# Nanobody mutations against a bacterial VOC family protein

Target, a bacterial VOC family protein or one domain of it: MLLSMNRLILYVRDVSLLKRFYQKHFSFDLVEEISDEWVVLNTGRIELAFHRVGMPWRDLPLSRSSSNVKMVFTVKSGLPELRASLLSAGVVMGGLKRYDGFSQLMCDGEDPEGNIFQLSQPD

Starting nanobody (VHH): QVQLVESGGGLVQAGGSLRLSCAASGFTGVIYNMGWYRQAPGKQRELVAAISRFGDKSYADFVKGRFTISRGNAKNTVYLQMNSLSVEDTAVYYCATRAYDLDDGELQSYWGQGTQVTVSS

Predicted starting complex, target first:
């Protein structure tokens, strides 16, 4: 039996805002949408989906919650320029970095709801 | 109506420190991040530091660990602690706040009037 992971779902407060952020900065194509409730984006290898949180969570202040999940998006080249473009657009971005033992340049960024993504450029 | 109140600028000797403050009010939406930009005579305005509502920070490369951005306990207040100042840090420092436009996803920027920082040798 062969299983594959084909979709990651984020529970979010503002589906339309995250749709526009990821479409604008990453050019992900829309796969499916129910207005203000559900969006699926094609990110290449898997789908990234946004599901509106339920009523108890909609009224809570948006704050950083701990997450042990980080999304990684890979670029073939031009990561420093992409980072500069995101910074110029006002997106909060971490510095370019490398870790010992990994053959890639990377930096973290933050979407409008504080979900952390990493941009990675293999050597 | 959006208002940004900046304070803490002034004259300081090289090697010294200053702490800038900015308080934003009058927002009907949610401020996404706040930050500091600077503009020296004959230069373009440049990012110094920004902090998101979630606490994550951006710094320009020239900061090199000398400045720290932080949020205050008061609503929509940020500070910039500037240490080890040099004459090259002389500039007008602008507070900026940003919110996402729900229609097009662009960050809308709101600017303070600026506060002068002058570093003497």
């Amino acid at each position: 039996m062969l299983l594959s992971m084909n979709r990651l779902i984020l529970y979010v407060r503002d589906v339309s805002l995250l749709k526009r952020f990821y479409q604008k900065h990453f050019s992900f194509d829309l796969v499916e949408e129910i207005s203000d409730e559900w969006v699926v984006l094609n990110t290449g290898r898997i789908e990234l989906a946004f599901h509106r949180v339920g009523m108890p969570w909609r009224d809570l202040p948006l704050s950083r919650s701990s997450s042990n999940v980080k999304m990684v998006f890979t670029v073939k080249s031009g990561l420093p320029e992409l980072r500069a473009s995101l910074l110029s657009a006002g997106v909060v971005m971490g510095g370019l970095k490398r870790y010992d033992g990994f053959s890639q340049l990377m930096c973290d960024g933050e979407d409008p709801e504080g979900n952390i993504f990493q941009l990675s450029q293999p050597d | 109506q959006v208002q940004l109140v900046e304070s803490g600028g002034g004259l300081v000797q090289a090697g010294g420190s200053l702490r800038l403050s900015c308080a934003a009010s009058g927002f009907t939406g949610v401020i996404y991040n706040m930050g500091w930009y600077r503009q020296a005579p004959g230069k373009q305005r440049e990012l110094v530091a920004a902090i998101s509502r979630f606490g994550d920070k951006s710094y320009a490369d020239f900061v090199k660990g000398r400045f720290t951005i932080s949020r205050g306990n008061a609503k929509n207040t940020v500070y910039l602690q500037m240490n080890s100042l040099s004459v090259e840090d002389t500039a007008v420092y602008y507070c900026a706040t940003r919110a996402y436009d729900l229609d097009d996803g662009e960050l809308q920027s709101y600017w303070g009037q600026g506060t002068q920082v002058t570093v003497s040798s």

Residues are numbered sequentially along each chain, without an antibody scheme. In the starting model, CDR2 lies against the target's L62–R64, V92–M93 and E110–G114 stretches. CDR1 meets target G90, V92 and P112, while CDR3 reaches the helical face bearing L17, R20 and K24. All structures and changes in binding are computed predictions, unconfirmed by experiment.

## Y100L

Binder Y100 in CDR3 rests against target L17 and P112. With leucine here, predicted affinity is lower, so tyrosine stays. The variant has no reliable pose, but the smaller side chain may fill this nonpolar patch less well.

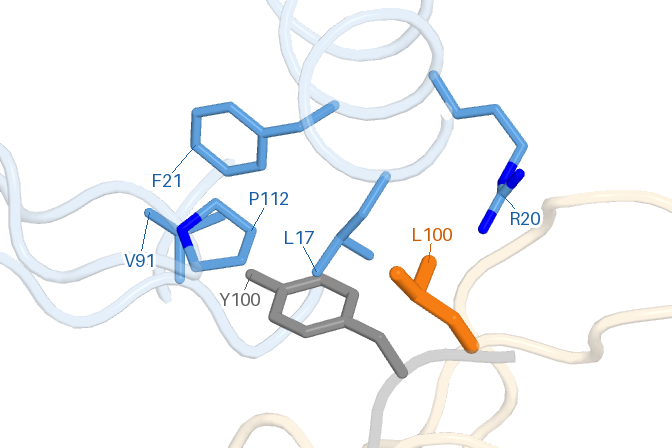
Y100L near target L17, R20, F21 and P112, with the old side chain gray, the new one orange and target residues blue. Dashes in these pictures mark polar contacts in a single prediction; the discussion ignores those that don't recur across predictions.

## Y32F and E106P

Binder Y32 in CDR1 touches target P112, and E106 in CDR3 forms a salt bridge with target K24. The double mutant underperforms in silico and is dropped. Its placement is uncertain. The lost hydroxyl, the lost charge or proline's backbone constraint could each be responsible.

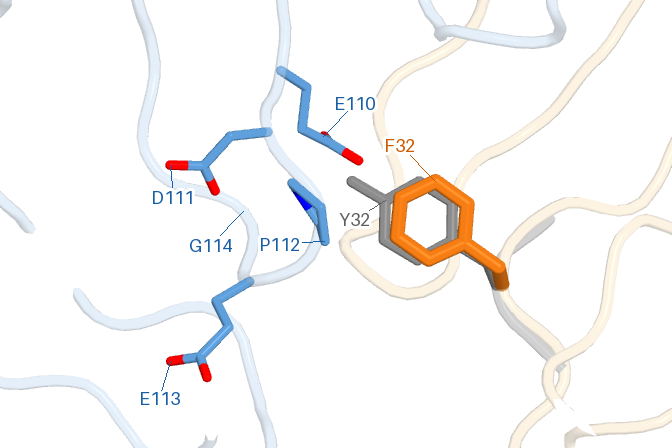
Y32F overlaid on the earlier pose, beside target E110 through G114.

## R98M

Binder R98 in CDR3 only grazes target G90. Methionine is predicted to be harmful, and arginine remains. No dependable pose emerges, and so faint an original contact does not explain the loss.

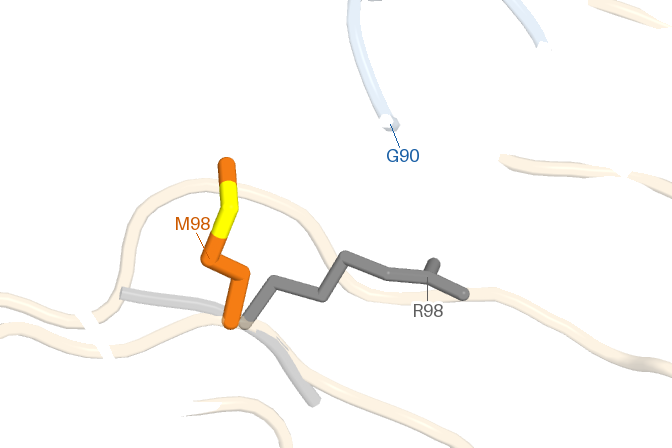
R98M overlaid on the earlier pose, beside target G90.

## D56G and Y100F

Binder D56 in CDR2 pairs with target R64 but also sits against the like-charged E110, while Y100 contacts target L17 and P112. Predicted binding is reduced, so the starting design stands. The complex cannot be modelled with confidence. Glycine gives up the salt bridge and may loosen the loop, though the missing tyrosine hydroxyl could also matter.

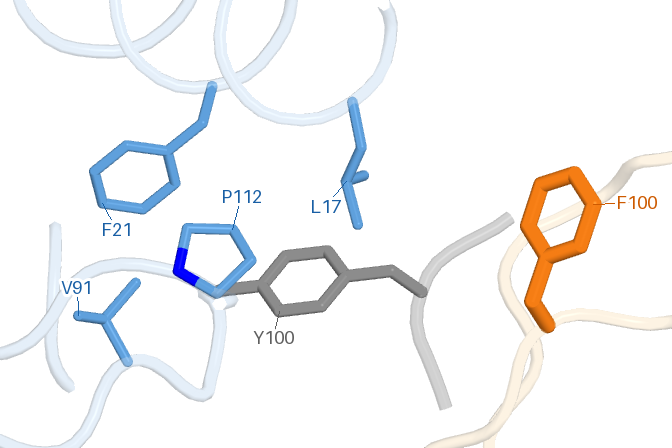
Y100F overlaid on the earlier pose, near target L17, F21, V91 and P112.

## D56S

This step changes only binder D56, next to target R64 and E110. Serine outperforms aspartate in silico and enters the best design so far. It hydrogen bonds to both target residues. A small neutral hydroxyl probably relieves the repulsion from E110 while keeping a link to R64.

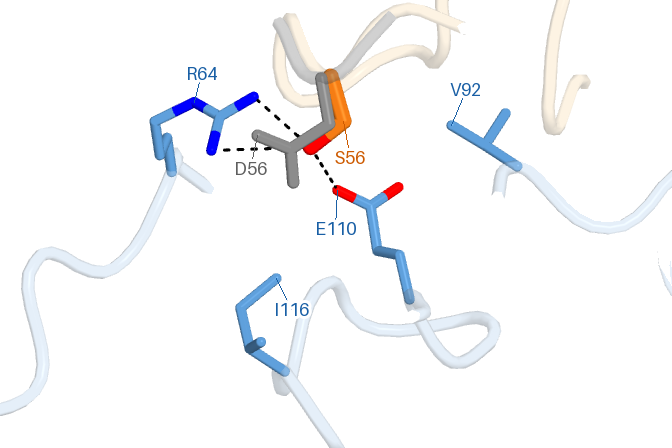
D56S with target R64, V92, E110 and I116.

## Y100L on the S56 background

Binder Y100, lying on target L17 and P112, again becomes leucine. This time predicted affinity is higher, and the mutation is kept. The pose shifts, placing L100 against target S16, L17 and R20. Binder Y32 gains contact with target L17, and framework Y37 touches target S88 and hydrogen bonds to its backbone. In exchange, Y32 loses hydrogen bonds to target E110, and binder N33 leaves target V92.

Only D56S separates this step from the earlier Y100L, so the effect of leucine depends on position 56. Serine may permit a seating in which leucine fits the helix.

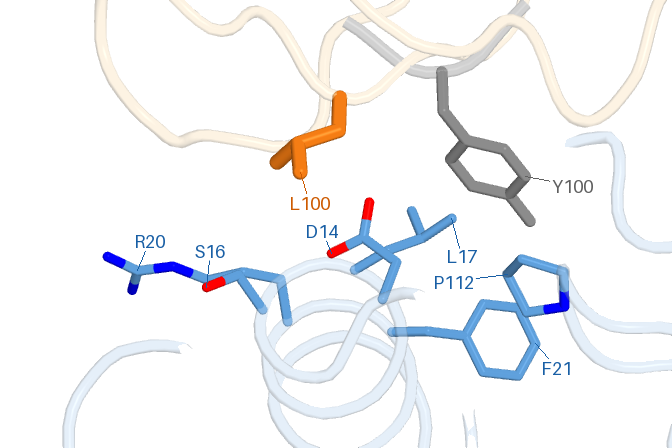
Y100L with target S16, L17, R20 and P112.

## S58M

Binder S58 in CDR2 hydrogen bonds to the backbone of target M93. Methionine sharply reduces predicted binding and is discarded. There is no trustworthy pose, but the longer side chain lacks a hydroxyl and may crowd the target backbone.

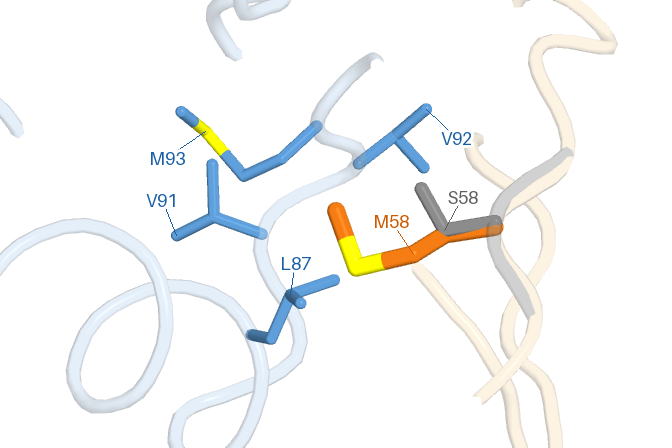
S58M overlaid on the earlier pose, near target L87, V91, V92 and M93.

## R98Q

Binder R98 now hydrogen bonds to the backbone of target S88 and A89 and lies against A89 and G90. Predicted affinity is far lower with glutamine, which is not kept. The binding mode is unresolved. Glutamine may be too short for those bonds while still being costly to strip of water.

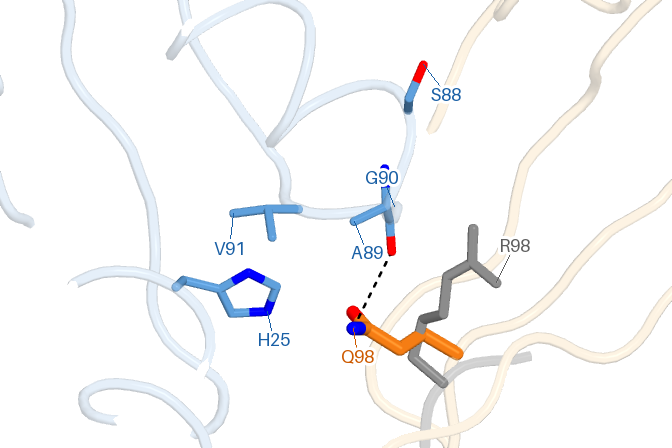
R98Q with target H25, S88, A89 and G90.

## R98I

The same binder arginine, along target S88–G90, becomes isoleucine. Predicted binding is essentially unchanged, and R98 stays. I98 contacts target G90 without the hydrogen bonds, and binder Y32 picks up target F21. Nonpolar packing may roughly repay the lost polar contacts.

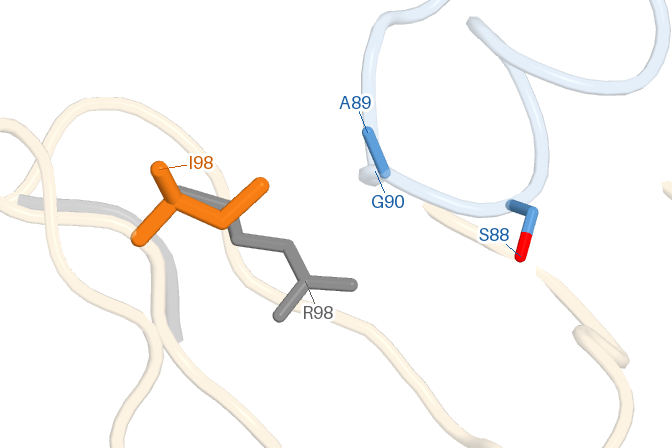
R98I with target S88, A89 and G90.

## R98M and S109D

Binder R98, bonded to the backbone of target S88 and A89, changes together with S109, a CDR3 residue with no stable target contact. The pair outperforms the best design so far by a wide margin in silico, and both mutations carry forward.

M98 rests on target G90, D109 just brushes target K24, and binder L107 loses contact with target F21. These contacts do not account for so large a gain. Methionine may suit the shifted pose, and aspartate may be drawn to the lysine. Neither can take sole credit, since R98M alone was tried only on the starting design, where it underperforms.

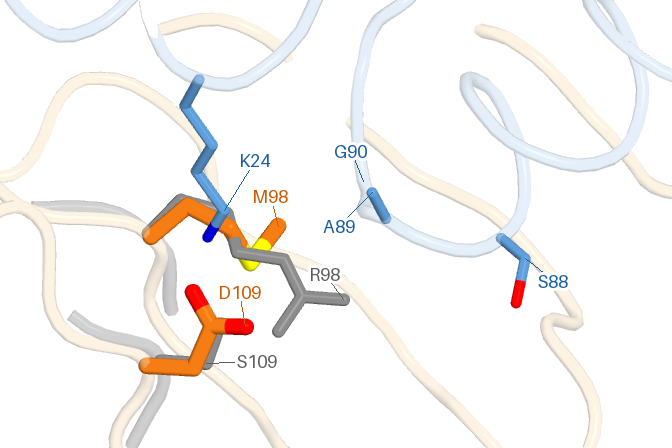
R98M and S109D with target K24, S88, A89 and G90.

## Y32M and K57W

Binder Y32 sits against target L17 and P112, while K57 in CDR2 skims target V92. The pair is predicted to be very harmful and is rejected. Both new residues keep those partners, but binder M98 loses target G90 and L100 loses target S16. Either mutation might therefore disturb how CDR3 sits.

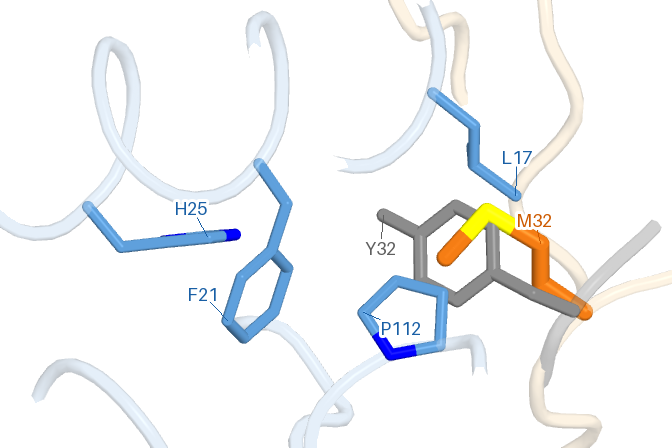
Y32M with target L17, F21, H25 and P112.

## G105N

Binder G105 in CDR3 hydrogen bonds through its backbone to target R20. Asparagine is predicted to be harmless but offers no gain, so glycine remains. The bond persists, probably because it needs no particular side chain.

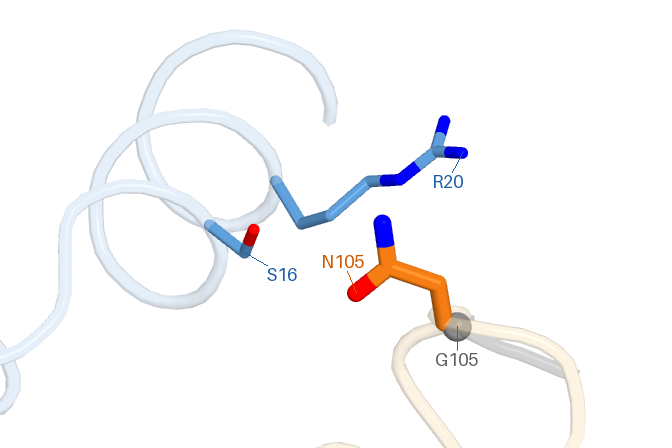
G105N with target S16 and R20.

## N33R

Binder N33 in CDR1 hydrogen bonds to the backbone of target G90. Arginine underperforms badly in silico and is set aside. No convincing pose is found. A long, charged side chain plausibly lacks room where asparagine approaches the loop closely.

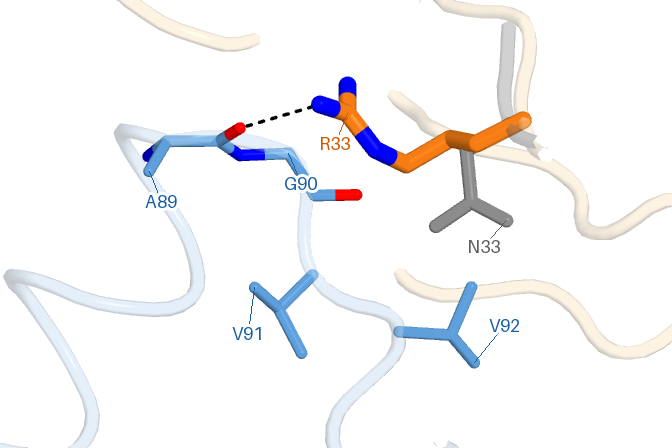
N33R with target A89 through V92.

## L107W

Binder L107 in CDR3 lies against target R20 and K24. Tryptophan makes predicted affinity much lower, so leucine is retained. The variant cannot be placed reliably. Leucine may fit along the aliphatic stems of these basic residues, where an indole ring would be too bulky.

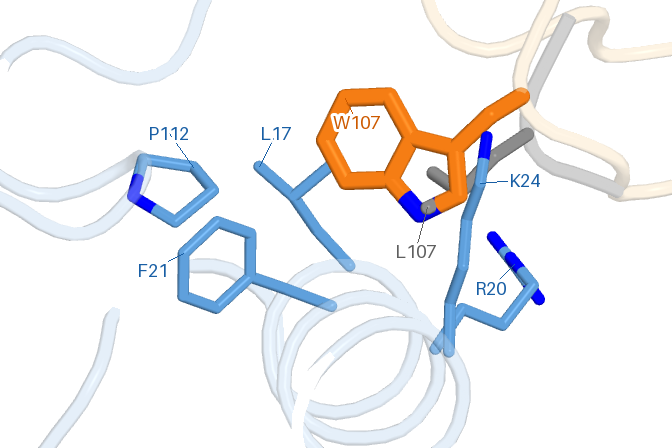
L107W with target L17, R20, F21 and K24.

## S56Y

Binder S56 hydrogen bonds to target R64 and E110. With tyrosine, predicted binding is reduced, and serine stays. Y56 still bonds to R64 and contacts R64, E110 and I116 on the target. However, the hydrogen bond to E110 disappears, as does the one between binder F54's backbone and R64. The added packing apparently fails to make up for them.

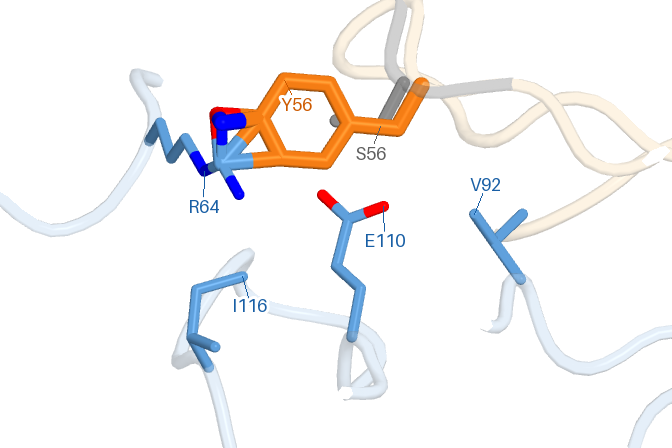
S56Y with target R64, V92, E110 and I116.

## L100H and E106R

Binder L100 touches target S16 and L17, and E106 now forms a salt bridge with target R20. Together the mutations greatly reduce predicted binding, and neither is adopted. The new contacts are uncertain. Reversing the charge beside R20 is a likely cost, although a more polar residue against L17 could contribute.

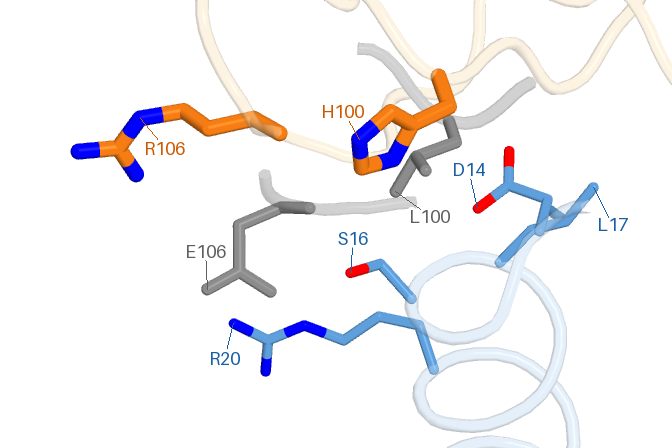
L100H and E106R overlaid on the earlier pose, near target D14, S16, L17 and R20.

## G105R

Binder G105, whose backbone bonds to target R20, becomes arginine. Predicted affinity is about the same, and glycine is kept. R105 preserves that bond and adds a salt bridge to target D36. The costs of desolvating and ordering a flexible side chain may cancel the attraction.

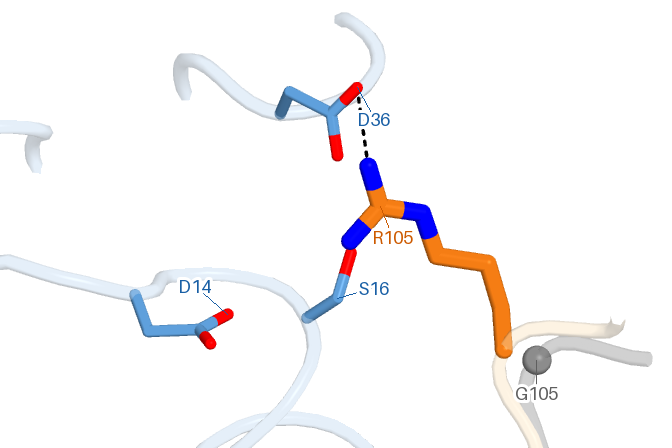
G105R with target D14, S16 and D36.

## D56S, R98M, Y100L and S109D together

The best design overall: QVQLVESGGGLVQAGGSLRLSCAASGFTGVIYNMGWYRQAPGKQRELVAAISRFGSKSYADFVKGRFTISRGNAKNTVYLQMNSLSVEDTAVYYCATMALDLDDGELQDYWGQGTQVTVSS

With these four mutations, it far outperforms the starting nanobody in silico, and its interface is modelled with confidence.

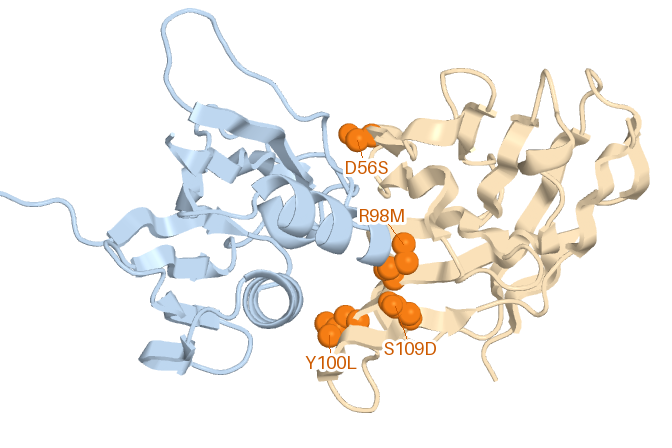
The whole complex, with the target pale blue, the binder pale orange and the side chains of D56S, R98M, Y100L and S109D as orange spheres.

## What the predictions favor

At the target's oppositely charged R64 and E110, the predictions favor a small, neutral hydrogen bonding residue at binder position 56, with serine preferred to aspartate or tyrosine. Binder S52, R53 and F54 support this region by bonding to target E110 and covering the neighboring loops, though none was varied.

Along the target's S88–M93 stretch, they favor compact polar residues at binder positions 33 and 58, where arginine and methionine respectively are costly. Framework Y37 adds hydrogen bonds to the target backbone. In the shifted pose, position 98 accepts a nonpolar side chain against target G90 but not glutamine, and it does best as methionine accompanied by D109.

On the target's S16–K24 helical face, the favored binder has leucine at 100, given S56, and leucine at 107, with acidic E106 beside target R20 and aromatic Y32 spanning target L17 and P112. The evidence for positions 32 and 106 comes only from paired mutations. Position 105 acts through its backbone and tolerates both substitutions tried.

Overall, the predictions argue against extra bulk at binder positions 33, 56, 58 and 107, against negative charge beside target E110, and against assuming that a mutation behaves alike on every background.